A nanobody on the surface of Aspergillus terreus profilin

What would a binder meet first on this patch of profilin? Perhaps a lysine: it sits on a strand, next to a loop that carries an aspartate and an arginine, with a helix of threonines, an alanine and a glutamate close by. The target is profilin from the mold Aspergillus terreus, a member of a family of small actin-binding proteins.

Target sequence: MGAHSAVWQAAIASHDLSGVEASSAGFTLSPQELSGIAAVYQDPTSGFTNGLTIGGEKFVAIKADDRSIYGKKGKEGIVVVKAKSCVMIAHHGESVQTTNAATVVENLVDYINKYS

The binder is a nanobody, a single antibody domain that reaches its target mainly through three loops, CDR1, CDR2 and CDR3.

Starting design: QVQLQESGGGLVQAGGSLRLSCAASGHTSSLDAMGWFRQAPGKEREFVGAITLRDGITSYADSVKDRFTISRDNAKNTVYLEMNNLKPEDTAVYYCAAAFFPYYDSIELDEVAYWGQGTQVTVSS

Co-folded model of the target and the binder:
């Protein structure tokens, strides 16, 4: 199915965002970037006004709530979804629609939550 | 994962009314909009109308704006399409659609995250 072709790079961070547990090659998230994600979960308004830096690039949030943060940089985007046991972080390139990336990540988090 | 189930389709005479329902199940808290599309034989699937799930703002295609009403029941995770003054050109399969973002104007086909199976509406002259 086309779910994997919709996502460019991905990482799994600990639920408390203290570290990266797994990532695509070359997709590097600094501790400061993980702290930035945590700050948006604490105060979603900050994502809309200040944005997020992921993988060294700044994205403006278009959705931010207690579970999901979607951000855009031109035609590129990020999808961050908090599961019960971890945080899934994805970056998609210009050829991918954010809805497609979000569908993949949201469904994967639903799967993780069902079995955790 | 979200599953959408439409109901309420059928055969109705021109000038009549029908009410469609779409029940969402699964992890529905991720959804921020739901709406309706329709597809007549030989035509492309087209937007009918939508509602934002957090603030209840509705939008409609021009062809149905004065005849169709979308409402929601948040407790049941259900949206409704009330269709009045139906015309033969309203004949189509009606699809429920759900999205992760609160689209206030319309929902494009590539912005839909989940589709229902569709329900047939046939308006006889």
């Amino acid at each position: 199915m086309g779910a994997h072709s919709a996502v460019w790079q991905a990482a799994i961070a600990s639920h408390d965002l203290s570290g990266v547990e797994a990532s695509s090659a070359g997709f590097t998230l600094s501790p400061q970037e993980l702290s930035g994600i945590a700050a948006v979960y604490q105060d979603p308004t900050s994502g809309f006004t200040n944005g997020l830096t992921i993988g060294g690039e700044k994205f403006v949030a278009i959705k931010a709530d207690d579970r999901s943060i979607y951000g855009k940089k031109g035609k590129e985007g990020i999808v961050v979804v908090k599961a019960k046991s971890c945080v899934m972080i994805a970056h998609h390139g210009e050829s991918v629609q954010t809805t497609n990336a979000a569908t993949v990540v949201e469904n994967l988090v639903d799967y993780i939550n069902k079995y955790s | 994962q979200v599953q959408l189930q439409e109901s309420g389709g059928g055969l109705v005479q021109a000038g009549g009314s029908l009410r469609l329902s779409c029940a969402a199940s699964g992890h529905t808290s991720s959804l921020d909009a739901m709406g309706w599309f329709r597809q007549a034989p030989g035509k492309e699937r087209e937007f009918v109308g939508a509602i934002t799930l957090r603030d209840g703002i509705t939008s409609y295609a021009d062809s149905v704006k004065d005849r169709f009403t979308i409402s929601r029941d948040n407790a049941k995770n259900t949206v409704y399409l009330e269709m009045n003054n139906l015309k033969p050109e309203d004949t189509a399969v009606y699809y429920c659609a759900a999205a992760f973002f609160p689209y206030y104007d319309s929902i494009e086909l590539d912005e839909v995250a989940y589709w229902g199976q569709g329900t047939q509406v046939t308006v006889s002259s």

Residues are numbered straight along each chain as shown, not by an antibody scheme. The lysine is the target's K63. In the starting design, the binder's D32 forms a salt bridge with it, while the backbones of the binder's S30 and F100 hydrogen-bond to it. The binder's R54 pairs with the target's D65. Every structure here is modelled, and every binding effect is a prediction made by scoring those modelled interfaces; nothing is measured. Each variant is compared with the baseline, the best design so far.

1. Q: The binder's A113, late in CDR3, makes only light contact with the target's T99 and T103. What does the substitution A113T do?
A: It is predicted to bind far worse, and the baseline stays as it is. The model finds no dependable placement for T113. Threonine is larger and more polar than alanine, so a likely reason is that this spot has little room for it.

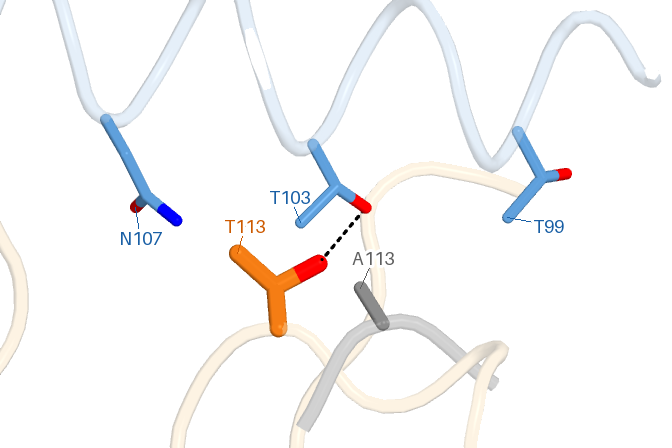
A113T in close-up, with the old side chain in gray, the new one in orange and the target's T99, T103 and N107 in blue. Throughout, dashed lines are the polar contacts of just the one model drawn; a bond that most other predictions lack is treated as absent in the text.

2. Q: The binder's F100, in CDR3, lies against the target's Y70, A102, T103 and E106, and its backbone hydrogen-bonds to K63. What does F100W change?
A: The variant comes out ahead in the prediction and becomes the new baseline. W100 keeps all of those contacts, adds T99, and gains a hydrogen bond to T103. Elsewhere, the binder's D110 picks up a hydrogen bond to the target's Q97. Tryptophan's wider aromatic surface, which also carries a polar N–H group, probably suits this mixed patch.

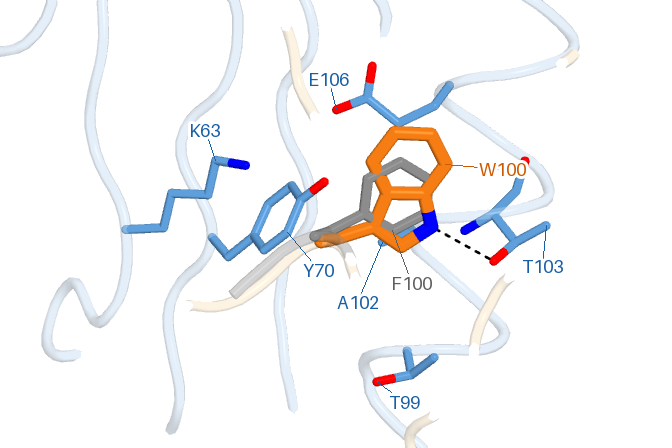
F100W in close-up, with the target's K63, Y70, T99, A102, T103 and E106.

3. Q: Two substitutions now arrive together: W100T, at the broad contact just described, and A113D, at the alanine that lightly touches T99 and T103. How does the pair fare?
A: The modelled interface deteriorates sharply, and the baseline is kept. Neither new side chain has a trustworthy position. Threonine offers far less surface than tryptophan, and aspartate brings a charge to a spot that had none; either could be to blame, and the pair cannot say which.

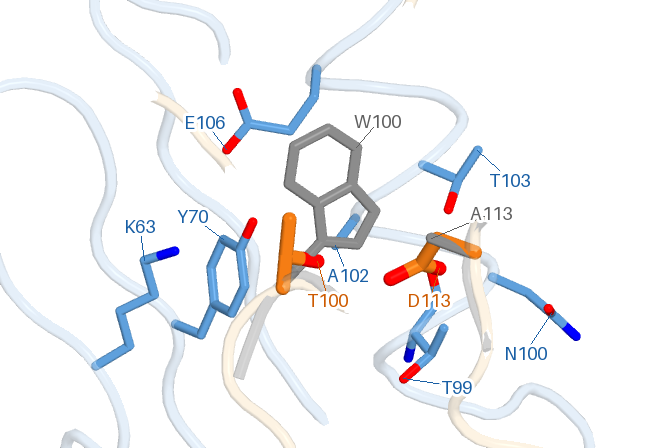
W100T and A113D laid onto the earlier design's pose, with the target's K63, Y70, T99, N100, A102, T103 and E106.

4. Q: The binder's V112, next to A113 in CDR3, has a light contact with the target's T99. What happens with V112N?
A: This substitution is predicted to be very harmful, so the baseline does not move. No reliable contacts can be read for N112. The old contact was slight, so its loss alone hardly explains so large a drop; swapping a greasy side chain for a polar one may disturb the loop itself.

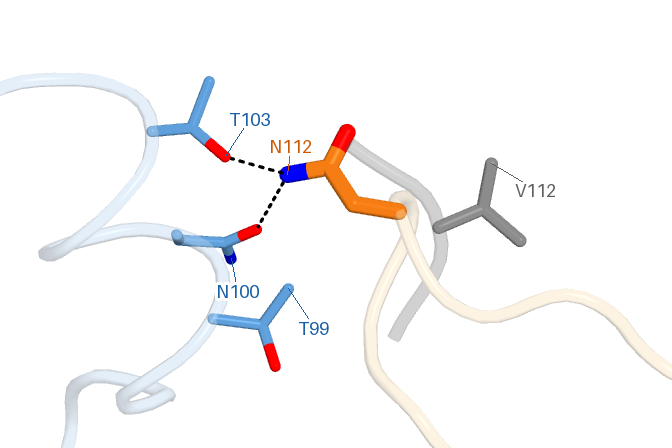
V112N in close-up, with the target's T99, N100 and T103.

5. Q: The binder's D32, in CDR1, forms a salt bridge with the target's K63, although it also lies near the like-charged D65. Does D32Q, which removes the charge, help or hurt?
A: The variant is predicted to bind far worse and is set aside. Q32 has no settled place in the model. Glutamine is polar but neutral, so it cannot replace the salt bridge, and that loss seems to outweigh any relief from the nearby D65.

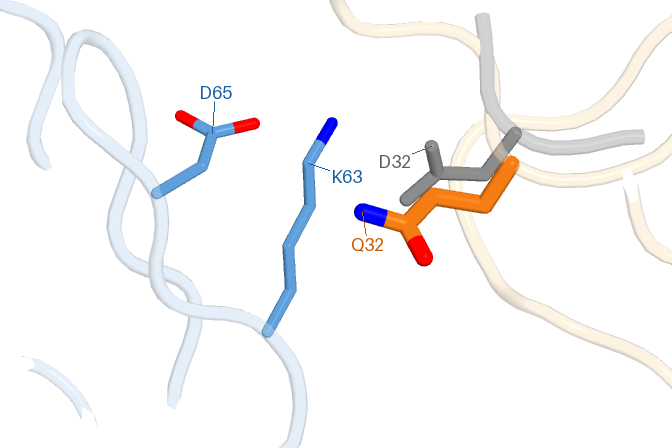
D32Q in close-up, with the target's K63 and D65.

6. Q: Back to the binder's W100, which spreads over Y70, T99, A102, T103 and E106 and hydrogen-bonds to T103. What if it becomes an acid, W100D?
A: It falls far behind in the prediction, leaving the baseline in place. The model gives D100 no convincing pose. Aspartate lacks the aromatic surface and puts a negative charge where the target already has E106, so both size and charge probably count against it.

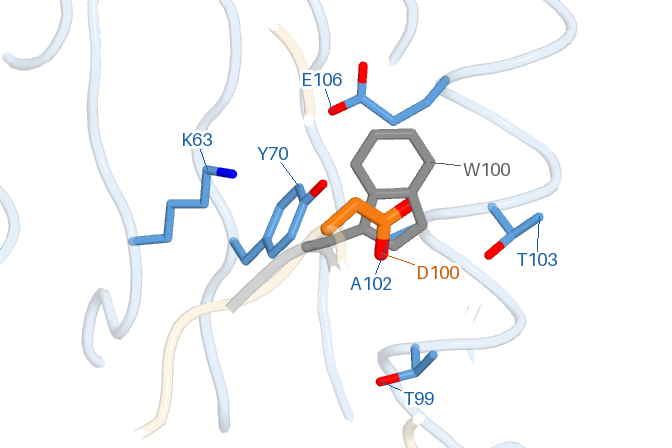
W100D laid onto the earlier design's pose, with the target's K63, Y70, T99, A102, T103 and E106.

7. Q: D32S and A113G come together, the first at the binder's salt bridge to K63, the second at its light contact with T99 and T103. What does the combination do?
A: Affinity is expected to be greatly reduced, and the baseline holds. Neither S32 nor G113 is placed with confidence. Serine, like the glutamine tried before it, has no charge to offer K63, which may be enough to explain the result; the part played by glycine cannot be separated.

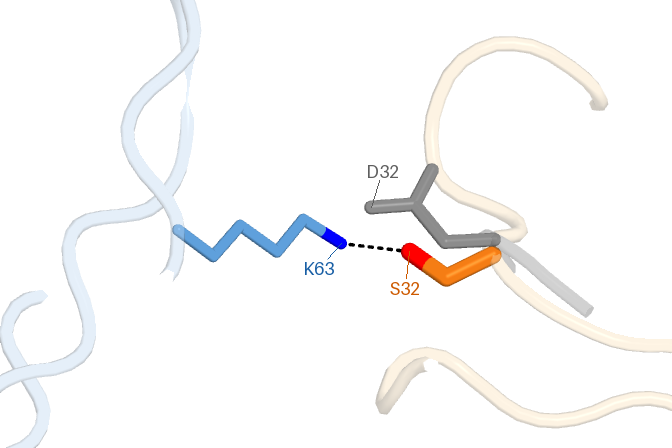
D32S in close-up, with the target's K63.

8. Q: Would a longer acid do at the binder's position 100, where the tryptophan covers the target's helix and Y70? The substitution is W100E.
A: The prediction is again far worse, and the baseline is unchanged. E100 gets no firm position either. The extra length does not bring back an aromatic face, and the negative charge near the target's E106 is still there, so the likely reason is the same as for aspartate.

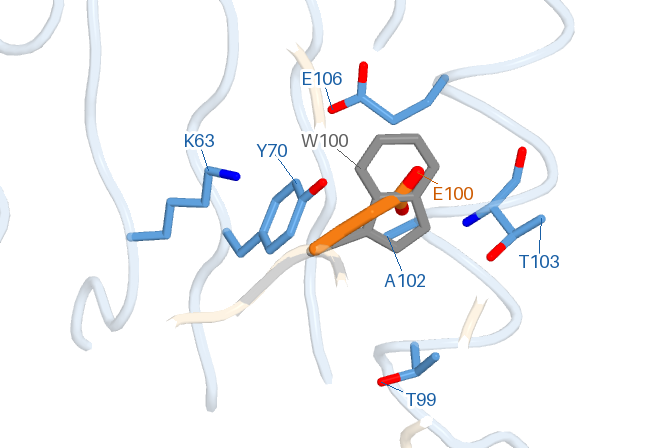
W100E laid onto the earlier design's pose, with the target's K63, Y70, T99, A102, T103 and E106.

9. Q: The binder's Y103, further along CDR3, only grazes the target's T99. What does Y103V do?
A: The modelled interface improves greatly, and this variant becomes the baseline. Yet V103 has no lasting contact with the target, and the hydrogen bond between the binder's D110 and Q97 disappears. The contacts therefore do not explain the gain. An effect on the shape of the loop is possible, but nothing here shows it.

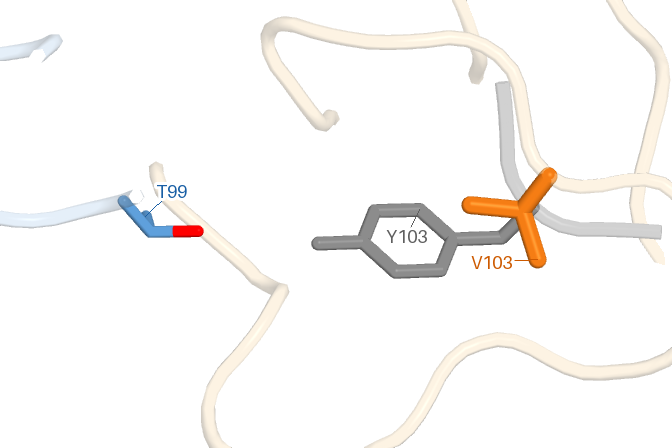
Y103V in close-up, with the target's T99.

10. Q: Two more substitutions are made at once. H27K is in CDR1, where the histidine rests on the target's D110; F101Y is in CDR3, where the phenylalanine lies on I62, K63 and Y70. What is the result?
A: The pair is predicted to bind better and is carried forward as the baseline. Both new residues touch the same target residues as the old ones did, so the contact list does not account for the gain. Lysine's positive charge near the target's D110 could help, as could tyrosine's added hydroxyl, but the credit cannot be divided.

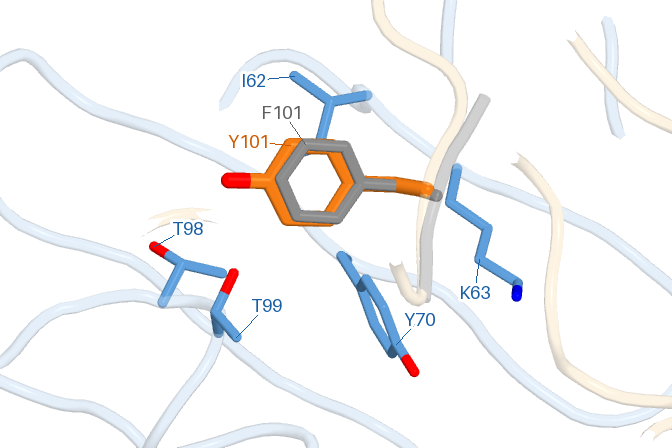
F101Y in close-up, with the target's I62, K63, Y70, T98 and T99.

11. Q: The binder's R54, in CDR2, packs against the target's D65 and forms a salt bridge with it. Can a large aromatic take over, as in R54F?
A: The substitution is predicted to be severely harmful, and the baseline remains. F54 has no pose worth trusting. Phenylalanine has bulk but no charge, so the aspartate most likely loses its partner.

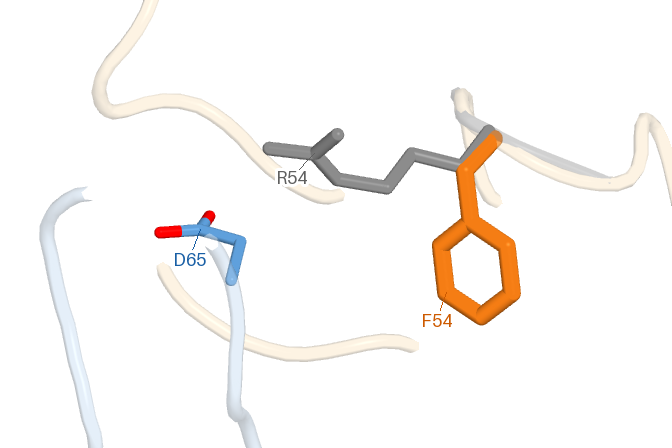
R54F laid onto the earlier design's pose, with the target's D65.

12. Q: What if the binder's R54 becomes polar but neutral, R54Q, while A113H puts a ring at the small residue beside T99 and T103?
A: This variant comes out far behind, and the baseline stands. Both new residues lack a dependable placement. Q54 cannot form the salt bridge to D65, and H113 is much bulkier than alanine; each is a plausible cause, and they were not tried separately.

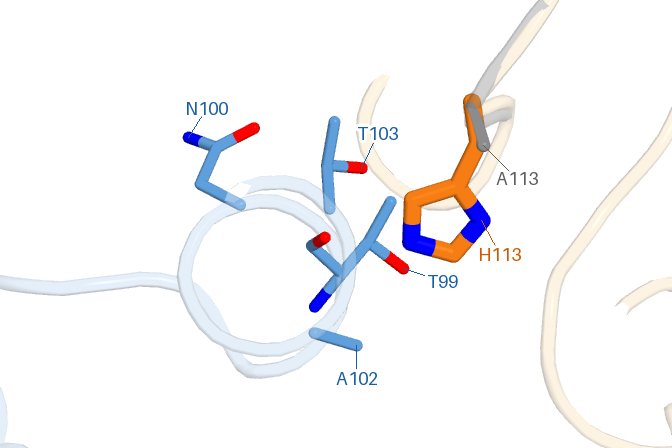
A113H laid onto the earlier design's pose, with the target's T99, N100, A102 and T103.

13. Q: The binder's Y101 lies on the target's I62, K63 and Y70. Can a flexible, greasy side chain do the same job, as in Y101M?
A: Affinity is expected to drop steeply, so Y101 stays in the baseline. The model cannot place M101 reliably. Methionine is hydrophobic but not aromatic, which suggests that a flat ring matters beside I62 and Y70.

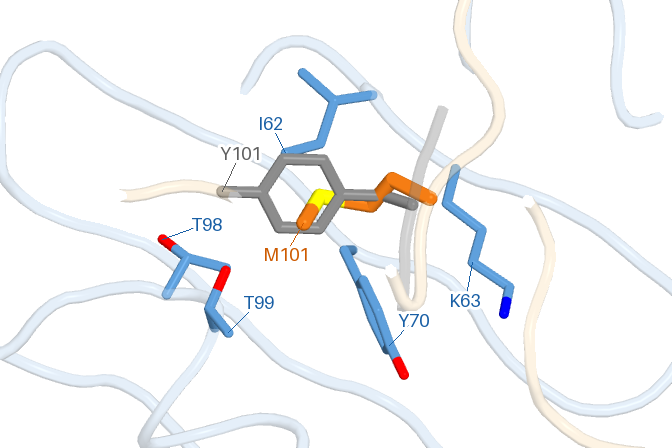
Y101M in close-up, with the target's I62, K63, Y70, T98 and T99.

14. Q: And a long, positively charged side chain at that same place, Y101R, over I62, K63 and Y70?
A: It is predicted to bind far worse, and the baseline is retained. R101 finds no stable position. Arginine loses the aromatic ring, as methionine does, and also brings a positive charge close to the target's K63, which should repel it.

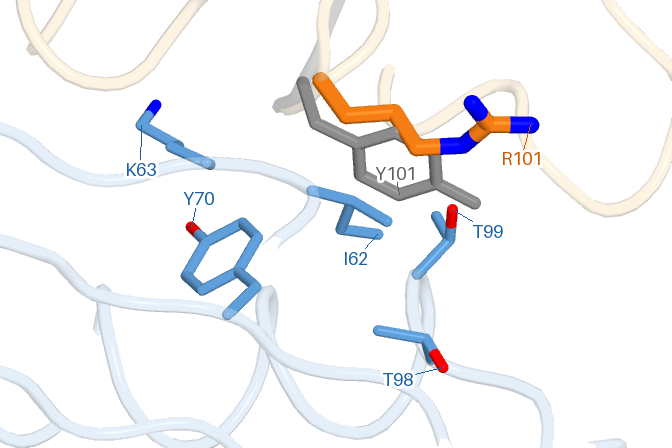
Y101R laid onto the earlier design's pose, with the target's I62, K63, Y70, T98 and T99.

15. Q: The binder's S30, in CDR1, hydrogen-bonds to the target's K63 through its backbone. What does S30N change?
A: Very little: the substitution is predicted to be harmless, about level with the baseline, which is kept. N30 retains the backbone hydrogen bond and adds contact with the target's R67, while the binder's R54 now sits near the like-charged K63. One gain and one cost may roughly cancel.

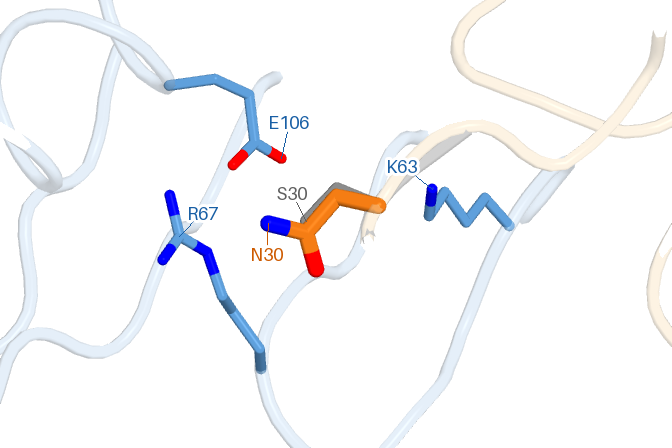
S30N in close-up, with the target's K63, R67 and E106.

16. Q: Histidine is a smaller aromatic. Can it replace the binder's tryptophan, with its broad contact and its hydrogen bond to T103, in W100H?
A: The modelled interface deteriorates badly, and the baseline is not replaced. This time the pose is clear: H100 keeps the backbone hydrogen bond to K63, the hydrogen bond to T103, and contact with Y70, A102 and T103. It loses T99 and E106, and the binder's R54 comes near K63. The smaller ring probably covers too little of the patch, so keeping the hydrogen bonds is not enough.

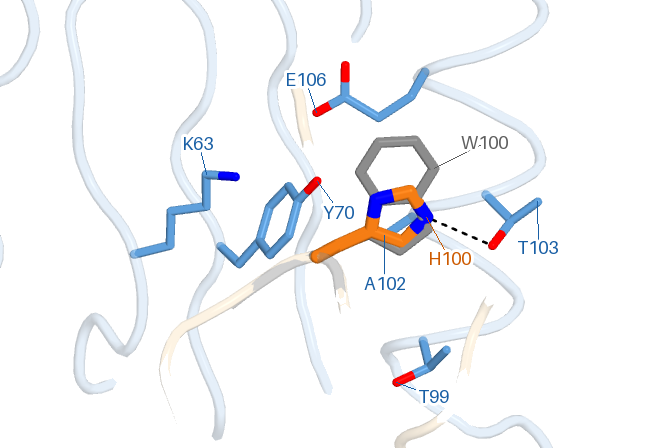
W100H in close-up, with the target's K63, Y70, T99, A102, T103 and E106.

17. Q: The binder's own D110, in CDR3, rests against the target's Q97. Does D110A, which removes its charge, matter?
A: It makes no real difference in the prediction, and the baseline is left as it was. A110 still rests against Q97. The acid's charge seems to do little for binding here.

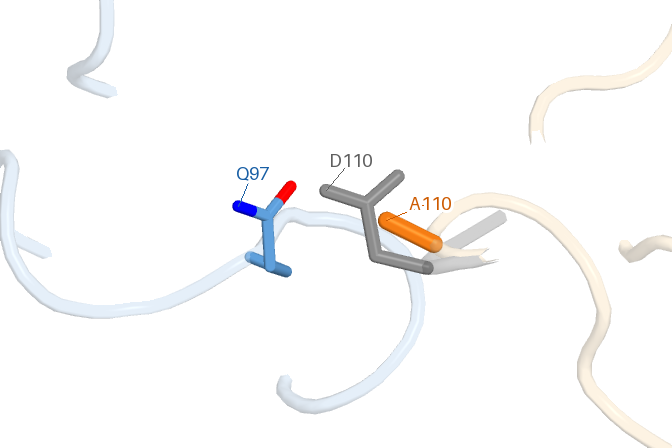
D110A in close-up, with the target's Q97.

Which design leads at the end? It is the one carrying F100W, Y103V, H27K and F101Y, and it is predicted to bind far better than the starting design.

Final design: QVQLQESGGGLVQAGGSLRLSCAASGKTSSLDAMGWFRQAPGKEREFVGAITLRDGITSYADSVKDRFTISRDNAKNTVYLEMNNLKPEDTAVYYCAAAWYPVYDSIELDEVAYWGQGTQVTVSS

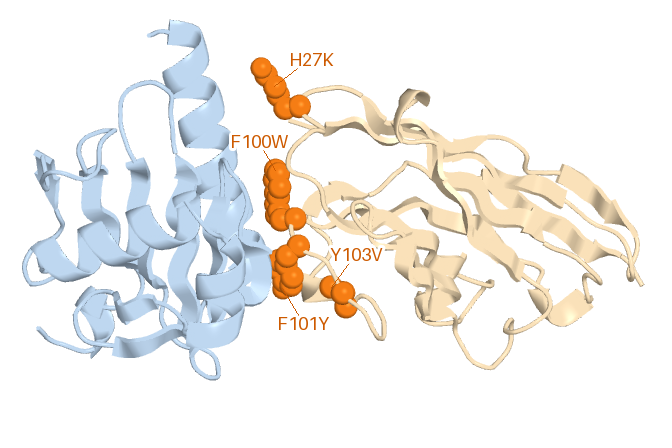
The whole final complex, with the target in pale blue, the binder in pale orange and the side chains that differ from the start as orange spheres.

What does this target want from a binder? The predictions favor a broad aromatic at the binder's position 100, over Y70, T99, A102, T103 and E106: tryptophan beats phenylalanine, while histidine and both acids fall far behind. Position 101 also favors an aromatic ring, over I62, K63 and Y70; methionine and arginine both fail there in the prediction, and tyrosine's edge over phenylalanine is uncertain because it arrived with H27K.

Charge matters at two places. An acid at position 32 answers the target's K63, and neutral replacements do badly, glutamine on its own and serine alongside another change. A positive side chain at position 54 answers D65; phenylalanine fails alone, and glutamine fails in a pair.

Position 113 is best left as alanine: threonine alone is harmful in the prediction, and aspartate, glycine and histidine were seen only in losing pairs. At position 112, valine is favored over asparagine, the only alternative tried. Valine at position 103 is strongly favored, for reasons the contacts do not show. Positions 30 and 110 look more forgiving, since asparagine and alanine there change little. What to avoid, then, is shrinking the aromatic at 100, giving up the ring at 101, or neutralizing the charges that face K63 and D65.